# Lecture Notes: Reading a Helical Minibinder Against Its Target, Mutation by Mutation

The surface covered by this binder is a largely greasy patch built from helices, strands and loops, with charged residues scattered around it. The target is the HFX-2341-like N-terminal domain-containing protein from the DPANN group, and the binder is a 74-residue minibinder that covers the patch with two helices.

Target sequence: MKTIIIAPLGGNTETLFVGIREFPTEKIILIPSAKGLSEADKVKADLGKFKIPVEIEELNKYSMESMFEIINHIKAREKGKMLTINLGAASKGMSCAATAAAFVNGIKAFDVDNDQIELLPVLKFSYYDMLSDKKMRILMLLNNEGSLDSLEMLSRKTKLGPSLVNYHIYGNEKNPGLKELGLVEIEREDGKVKIDLTTMGKMLLKDKEISGN

Starting binder sequence: SKLERLKEREKIYKELLKALKRLKKRFQSPDDDDDDEDDEKYLKMYKVMLSFLGPQIKKLEKEIKKLEKEEKKS

Predicted starting complex, target first:
Amino acid sequence: MKTIIIAPLGGNTETLFVGIREFPTEKIILIPSAKGLSEADKVKADLGKFKIPVEIEELNKYSMESMFEIINHIKAREKGKMLTINLGAASKGMSCAATAAAFVNGIKAFDVDNDQIELLPVLKFSYYDMLSDKKMRILMLLNNEGSLDSLEMLSRKTKLGPSLVNYHIYGNEKNPGLKELGLVEIEREDGKVKIDLTTMGKMLLKDKEISGN
Amino acid sequence: SKLERLKEREKIYKELLKALKRLKKRFQSPDDDDDDEDDEKYLKMYKVMLSFLGPQIKKLEKEIKKLEKEEKKS
Repeated sequence: MKTIIIAPLGGNTETLFVGIREFPTEKIILIPSAKGLSEADKVKADLGKFKIPVEIEELNKYSMESMFEIINHIKAREKGKMLTINLGAASKGMSCAATAAAFVNGIKAFDVDNDQIELLPVLKFSYYDMLSDKKMRILMLLNNEGSLDSLEMLSRKTKLGPSLVNYHIYGNEKNPGLKELGLVEIEREDGKVKIDLTTMGKMLLKDKEISGN
Repeated sequence: SKLERLKEREKIYKELLKALKRLKKRFQSPDDDDDDEDDEKYLKMYKVMLSFLGPQIKKLEKEIKKLEKEEKKS
């Protein structure tokens, strides 16, 4: 079975050739930054020698949010196809962002370390499946209401007790809350609390709307 | 069967936990060559993903144990 390989760039591009040796490849989608376009063109020419179609999708901003968006876009565009992310050619930061995107989207990934493939097994669920019903209720409320000025207001509007809201926002040593998960942000000023979704939180909910037929 | 699907999912989560720990090691600084702000942000993201899997594995273990108990009684 052939896969489409998604490959964020910014690091060692030799890892791309390890990937195509190990996986039957339908095509490769390279994700360079603007600074990396020249290198992406060279890699495309080299991969062309193996008769593998290569596409280039430029990353608009060097950010985790942009990586999420471009991988979500590719997933929607290539619906029904097998996708695999090669992390090995990415910079350290883009490798992390792409790993998080694979994790959220349930996309198979692999890394290349010392010319060896290291698989990240696919999760057959979205990031939504990893959030409790109560965490999801909080996220949905913030999406609908916008920022809130207190945990008390959040407790009242979600109909969750104050200690339960505090638990799902802040978590504990074993169980991260929505703040540590990077899905909400909290601003404290003179004893006041402002609670809002992060960009990642908004993106996660936007993906649910698109998928939620 | 549902029991078999849940057992397979548990195996996959445990394998992913191991893989994420391996990737996280890249951000431990043997050379101190990066800004600590950027490394800490990415390291935190790996820690978040790892912390998310723990409760999911426990939740799966509970559901699997419940279904195994129900199968035994039938």

On the target, Phe103, Leu120, Leu123, Leu181 and Met200 supplied much of the greasy surface. Asp111 and Glu118 gave one region negative charge, while Lys92 offered a positive charge elsewhere. In the starting model, helix 1 of the binder lay over Leu120 and its neighbours, and helix 2 ran across Met64, Cys96, Ala100 and Phe103.

Structures and effects alike are computed, not measured: each reported effect rests on how a structure prediction model scored the interface. Whether any of these designs really binds is unknown. Each candidate was compared with the baseline, meaning the best design so far, and its mutations were kept only if it was predicted to be better.

## Leu23Tyr/Tyr42Arg/Met49Leu

The comment to attach to this triple mutation is that it seemed to hurt predicted binding, so the baseline stayed as it was. In the baseline, Leu23 on helix 1 packed against target Asp111 and Leu120. On helix 2, Tyr42 covered Met64, Gly93 and Cys96, while Met49 sat against Thr99, Ala100 and Phe103. The candidate had no reliably modelled interface, so its new contacts cannot be described. Replacing aromatic Tyr42 with charged arginine may have contributed, but the three changes cannot be separated.

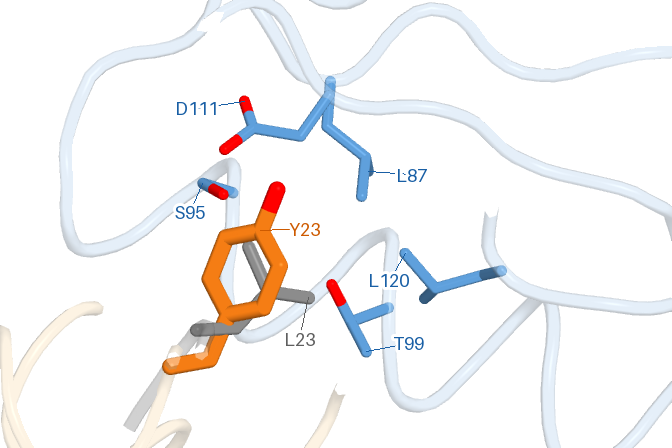
Close-up of Leu23Tyr laid onto the earlier design's pose, with the old side chain gray, the new one orange and target residues, including Asp111 and Leu120, blue. Dashes in these pictures mark polar contacts in a single prediction; a bond that most other predictions lack is treated as absent in the text.

## Leu20Ser

Relative to the baseline, Leu20Ser made the predicted interaction with the target weaker, and it was not kept. Leu20, on helix 1, had only light contact with target Thr99, Phe103 and Leu120. The model could not settle the serine version against the target with confidence. Serine is smaller and more polar than leucine, which probably suited these greasy neighbours less well. Light contact, then, did not make the position free to change.

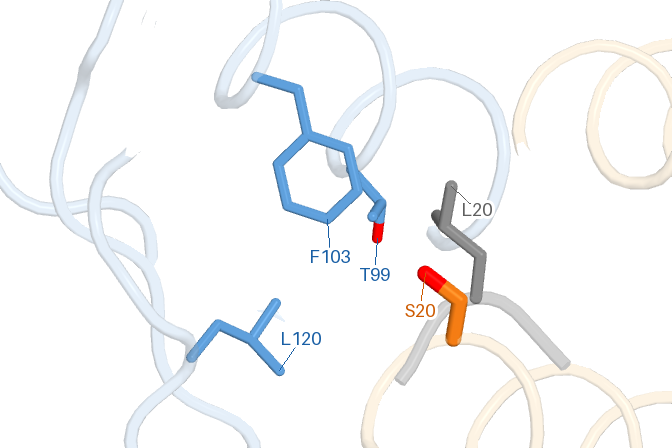
Close-up of Leu20Ser with target residues Thr99, Phe103 and Leu120.

## Ala19Val/Phe52Lys/Gln56Tyr

The short version for this candidate: likely worse binding, as modelled, and the baseline was retained. Ala19 on helix 1 had packed on target Leu120. On helix 2, Phe52 had touched Phe103, Tyr127, Met130, Leu131 and Leu181, and Gln56 had rested on Met130. No trustworthy arrangement emerged for the mutant. A plausible contributor was the charged lysine replacing a phenylalanine amid mostly hydrophobic residues, though the other two changes may have mattered as well.

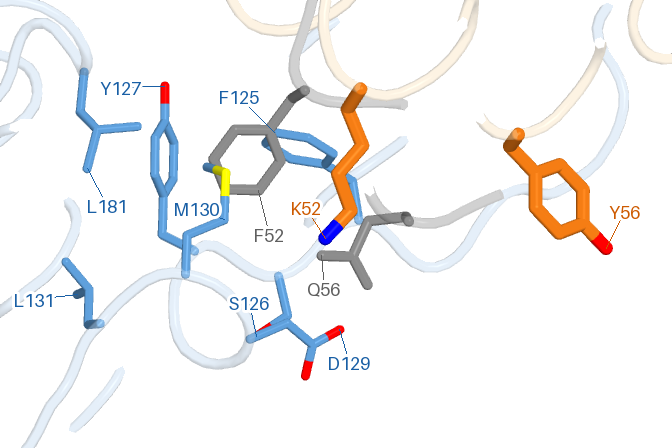
Close-up of Phe52Lys and Gln56Tyr with target residues including Tyr127, Met130 and Leu181.

## Met49Tyr

Under Met49Tyr, the predicted affinity of the binder moved downward, leaving the baseline in place. Met49, in helix 2, packed against target Thr99, Ala100 and Phe103. The tyrosine version gave no dependable interface from which to read replacement contacts. Tyrosine is bulkier than methionine and carries a polar hydroxyl, so it may have fitted poorly here. This candidate changed position 49 alone, so the predicted loss belongs to this mutation.

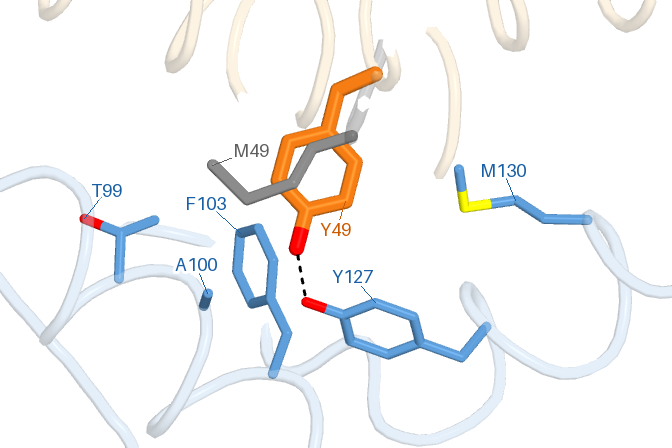
Close-up of Met49Tyr with target residues including Thr99, Ala100 and Phe103.

## Phe27Trp

With Phe27Trp in place, binding to the target was predicted to be weaker than for the baseline, which was kept. Phe27, on helix 1, packed on target Lys92 and Cys96. Tryptophan is also aromatic, but the model gave no well-defined placement for the mutant. The likeliest simple reason is size: tryptophan is larger than phenylalanine and may have been too big for this spot. Preserving aromatic character was not enough.

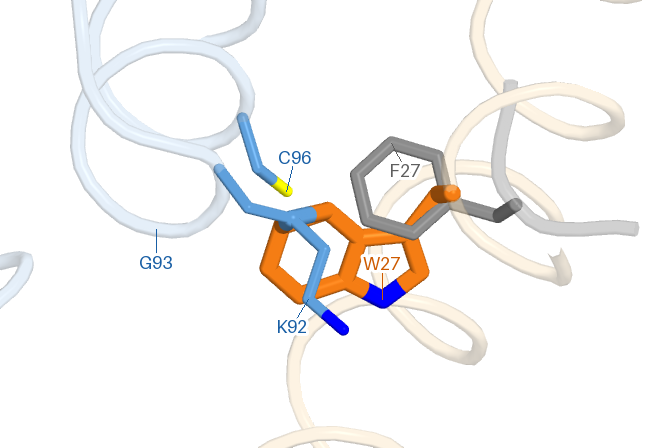
Close-up of Phe27Trp with target residues Lys92, Gly93 and Cys96.

## Tyr46Leu

If Tyr46Leu had gone ahead, the baseline would have been expected to remain the better binder, so tyrosine stayed. Tyr46 sat on helix 2 and packed on target Cys96. With leucine, the modelled complex was too uncertain to show what replaced that contact. Leucine is hydrophobic but lacks an aromatic ring, and losing the ring may have weakened the packing. A single listed neighbour did not mean that the side chain was dispensable.

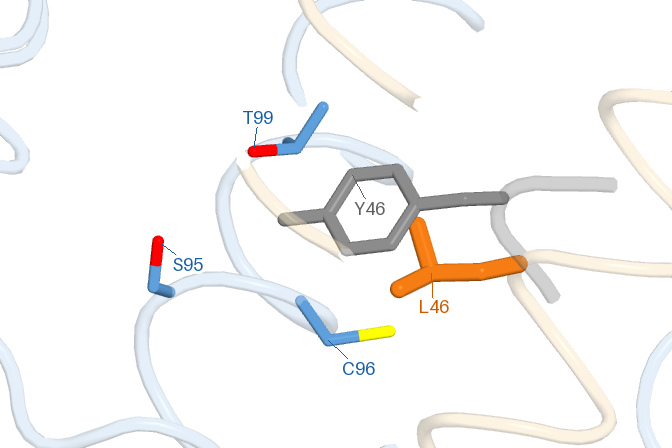
Close-up of Tyr46Leu with target residues Ser95, Cys96 and Thr99.

## Met49Ile

The comment for Met49Ile is that it seemed to hurt binding in the prediction, and the baseline did not change. This was a second single mutation at the helix 2 position facing target Thr99, Ala100 and Phe103. Again, no secure pose was available for comparison. Isoleucine is hydrophobic like methionine, so greasiness alone did not appear to satisfy the site. Differences in size and shape may have mattered, but the contacts do not settle the point.

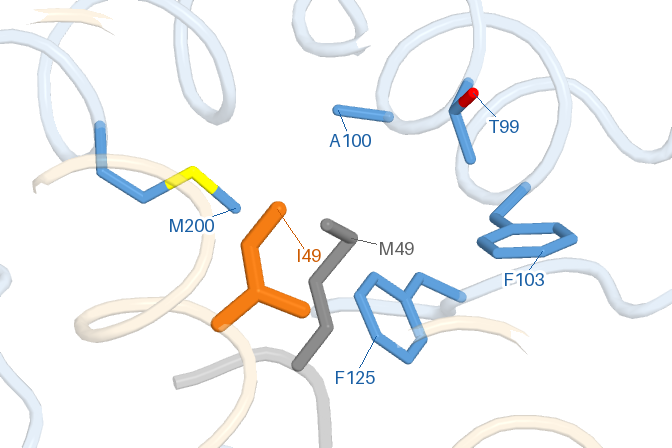
Close-up of Met49Ile with target residues including Thr99, Ala100 and Phe103.

## Leu53Arg

Relative to the baseline, Leu53Arg made the modelled interaction weaker, and leucine was retained. Leu53, on helix 2, packed on target Phe103. The arginine candidate lacked a convincing bound arrangement, so no new partner for the arginine can be named. Arginine is large and positively charged, a poor match for the hydrophobic phenylalanine that leucine had been covering. That mismatch is the probable reason for the predicted loss.

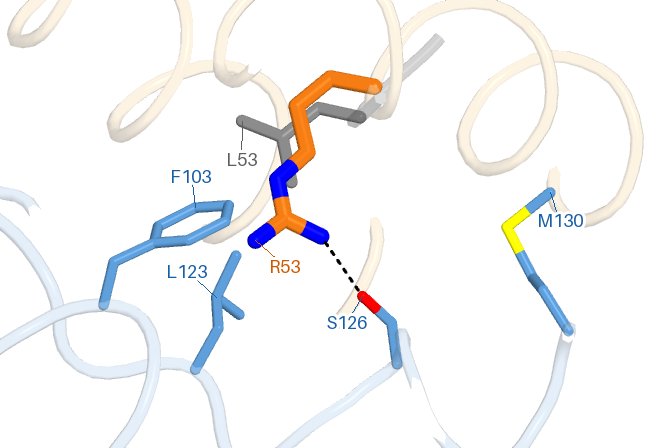
Close-up of Leu53Arg with target residues Phe103, Leu123, Ser126 and Met130.

## Phe27Glu

The short version for Phe27Glu: likely worse binding by prediction, with the baseline unchanged. On helix 1, Phe27 lay against target Lys92 and Cys96. A negative charge near a lysine might look attractive on paper, yet the mutant complex was not resolved confidently, so no salt bridge can be claimed. Glutamate gives up the hydrophobic, aromatic side chain, and any attraction to Lys92 evidently did not make up for that in the prediction.

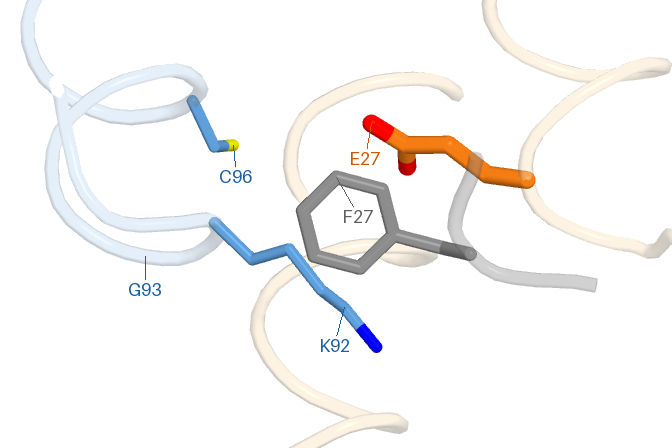
Close-up of Phe27Glu laid onto the earlier design's pose, with target residues Lys92, Gly93 and Cys96.

## Tyr42Gln

Under Tyr42Gln, the computed affinity moved downward, and tyrosine remained in the baseline. Tyr42, on helix 2, packed on target Met64, Gly93 and Cys96. The glutamine candidate yielded no firm picture of how those contacts changed. Glutamine is polar but has no aromatic ring, so it probably covered this mixed surface less effectively. Here position 42 was tested alone, unlike in the earlier triple mutation containing Tyr42Arg.

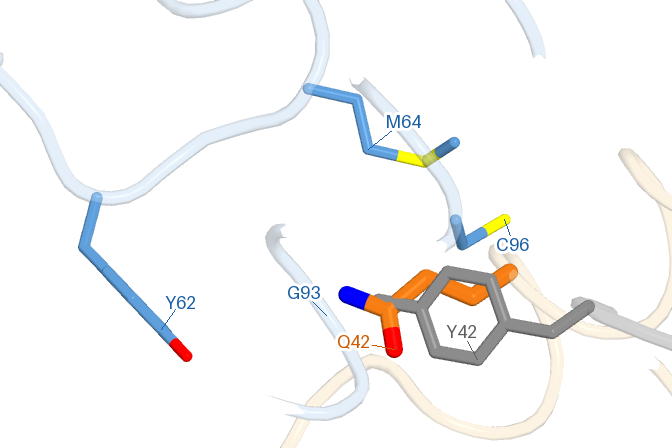
Close-up of Tyr42Gln with target residues Tyr62, Met64, Gly93 and Cys96.

## Tyr46Gly

With Tyr46Gly in place, binding was expected to be weaker than for the baseline, which carried on unaltered. The helix 2 tyrosine had packed on target Cys96. Glycine has no side chain beyond a hydrogen and so cannot replace that packing, a likely reason for the loss. The model offered no reliable interface for the mutant. Together with Tyr46Leu, this result suggests that the aromatic side chain was useful here.

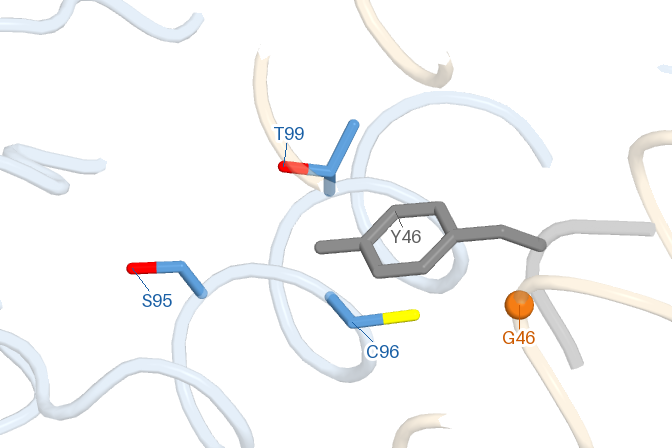
Close-up of Tyr46Gly with target residues Ser95, Cys96 and Thr99.

## Tyr13Asn

If Tyr13Asn went ahead, the baseline was expected to be outperformed as a binder, so Asn13 was carried forward. Tyr13, on helix 1, had packed on target Leu123; Asn13 made only marginal contact with it. Elsewhere, Gln56 lost its packing on target Met130. Asparagine is smaller and more polar than tyrosine, but the contacts do not explain the predicted gain: on this list, the interface only lost. The improvement should be accepted as a prediction without a clear cause.

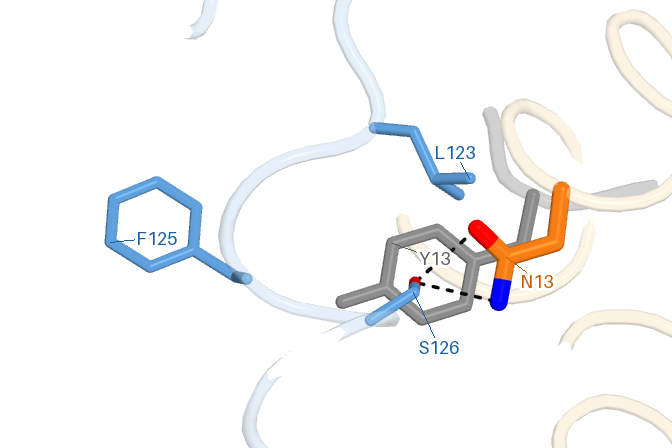
Close-up of Tyr13Asn with target residues Leu123, Phe125 and Ser126.

## Val48Leu

The comment for Val48Leu is that it seemed to help predicted binding, and Leu48 joined Asn13 in the baseline. Val48, on helix 2, had made only slight contact with target Gly182. Leu48 packed on Thr198 and Met200 instead. Leucine is larger than valine and still hydrophobic, so better coverage of Met200 is a reasonable explanation. The model also showed a new salt bridge between binder Arg26 and target Glu118, away from the mutation.

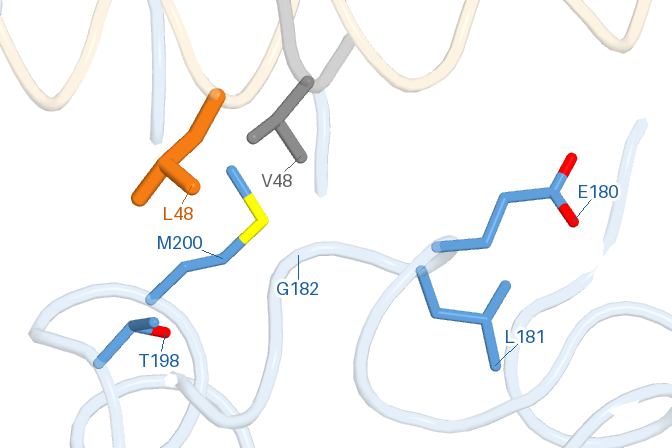
Close-up of Val48Leu with target residues including Gly182, Thr198 and Met200.

## Arg26Lys/Lys58Arg/Lys59Val

Relative to the baseline, this triple mutation made the predicted interaction stronger, and all three changes were carried forward. On helix 1, Arg26 had bridged target Asp111 and Glu118 and packed on Asp113; Lys26 kept only the Asp111 salt bridge. On helix 2, Lys58 had no steady contact, whereas Arg58 formed a salt bridge with Glu180 and a hydrogen bond to the backbone of Glu173. Lys59 gave up its salt bridge with Glu180, and Val59 packed on Pro176. Binder Phe52 also gained contacts with Leu123, Leu183 and Met200, while Leu53 lost Phe103. The new contacts around helix 2 may account for the gain, but no single mutation can take the credit.

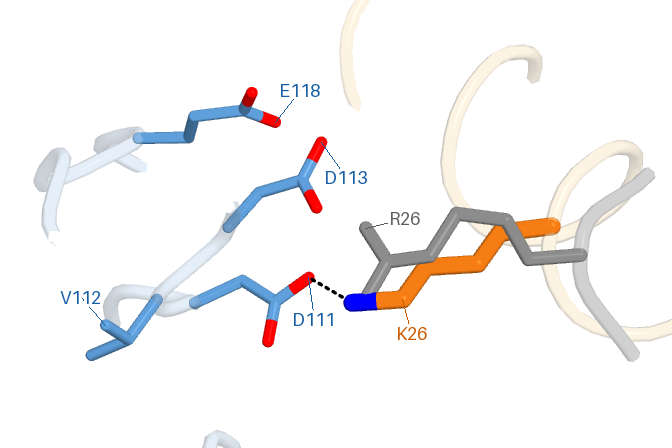
Close-up of Arg26Lys with target residues Asp111, Val112, Asp113 and Glu118.

## Phe52His

The short version for Phe52His: likely worse binding in the model, so Phe52 stayed. In the baseline, this helix 2 residue packed on target Phe103, Leu123, Phe125, Tyr127, Leu181, Leu183 and Met200. His52 kept Phe103, Tyr127, Leu181 and Leu183, and added hydrogen bonds to Tyr127 and the backbone of Leu181. It lost Leu123, Phe125 and Met200. Histidine is more polar than phenylalanine, and its hydrogen bonds probably did not repay the lost hydrophobic packing. Elsewhere, Asp32 gained contact with Lys92, but Lys44 lost its salt bridge with Glu185 and Leu48 its packing on Thr198.

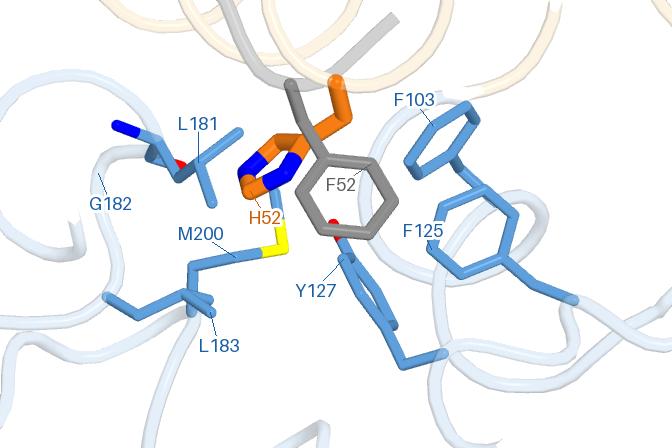
Close-up of Phe52His with target residues including Phe103, Tyr127, Leu181 and Met200.

## Asp36Ser

Under Asp36Ser, the predicted affinity did not move appreciably, and the baseline kept aspartate. Asp36 lay in the loop between the helices, only just within reach of target Tyr62 and Gly93. Ser36 had no steady target contact. The swap removed a negative charge, but so little interaction was present at the start that a near-neutral result was unsurprising.

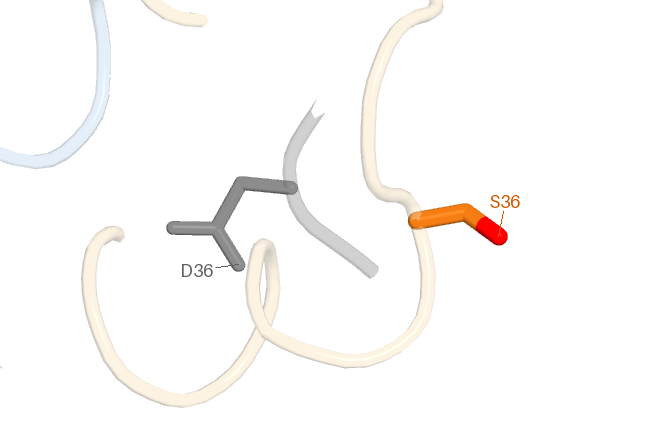
Close-up of Asp36Ser with the old binder laid onto the new pose; no target residue is close enough to be drawn.

## Asp32Glu

With Asp32Glu in place, binding was predicted to be about the same as for the baseline, which remained unchanged. Asp32, also in the loop, had made faint contact with target Lys92, and Glu32 made no steady one. Both side chains are negatively charged, and glutamate is only slightly longer. The conserved charge and weak initial contact fit the absence of a clear predicted effect.

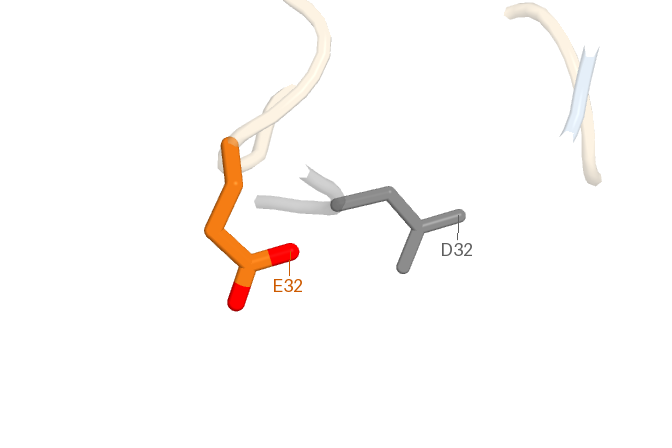
Close-up of Asp32Glu with the old binder laid onto the new pose; no target residue is close enough to be drawn.

## The Resulting Design

The best design overall was the baseline established by Arg26Lys/Lys58Arg/Lys59Val, which also carried Tyr13Asn and Val48Leu. It was predicted to be far better than the starting binder, with a confidently modelled interface.

Final binder sequence: SKLERLKEREKINKELLKALKRLKKKFQSPDDDDDDEDDEKYLKMYKLMLSFLGPQIRVLEKEIKKLEKEEKKS

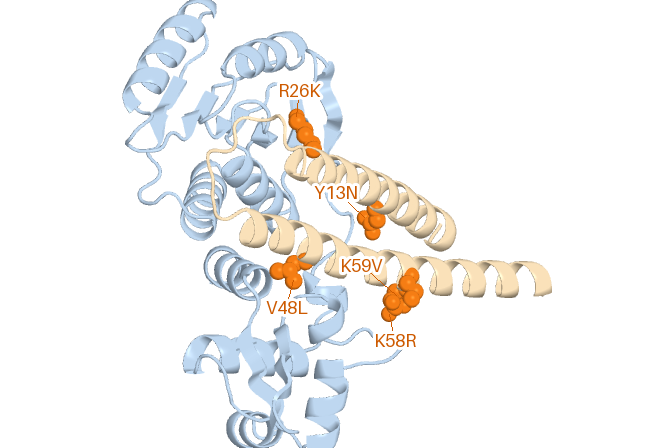
The whole final complex, with the target pale blue, the binder pale orange and the side chains that differ from the start shown as orange spheres.

## What This Target Wants from a Binder

The predictions favor a hydrophobic core with charged contacts around it. On helix 1, Leu16, Leu20 and Leu23 covered target surface around Phe103 and Leu120; replacing Leu20 with serine was unfavorable. Phe27 met Lys92, and neither larger tryptophan nor charged glutamate was an adequate substitute.

On helix 2, the predictions favor aromatic residues at 42 and 46, methionine at 49, and phenylalanine at 52. Position 49 disfavored tyrosine and isoleucine when tested alone; leucine was tried only alongside other changes. Leu48 was preferred to valine, reaching Thr198 and Met200. At 53, arginine was disfavored, although leucine's own contact with Phe103 later disappeared from the improved model.

Charge belonged where it had a partner. Arg22 and Lys26 faced Glu118 and Asp111, Lys44 faced Glu185, and Arg58 faced Glu180. Val59 suited Pro176, but the separate values of Lys26, Arg58 and Val59 remain unresolved. Asn13 was favored over tyrosine; its side chain hydrogen-bonded to the backbone of Lys124 in the final model, though that does not prove why it helped.

The predictions advise against placing polar or charged side chains into the greasy center, and against assuming that any hydrophobic or aromatic replacement will do. The loop was more forgiving: the single changes tested at 32 and 36 made little predicted difference.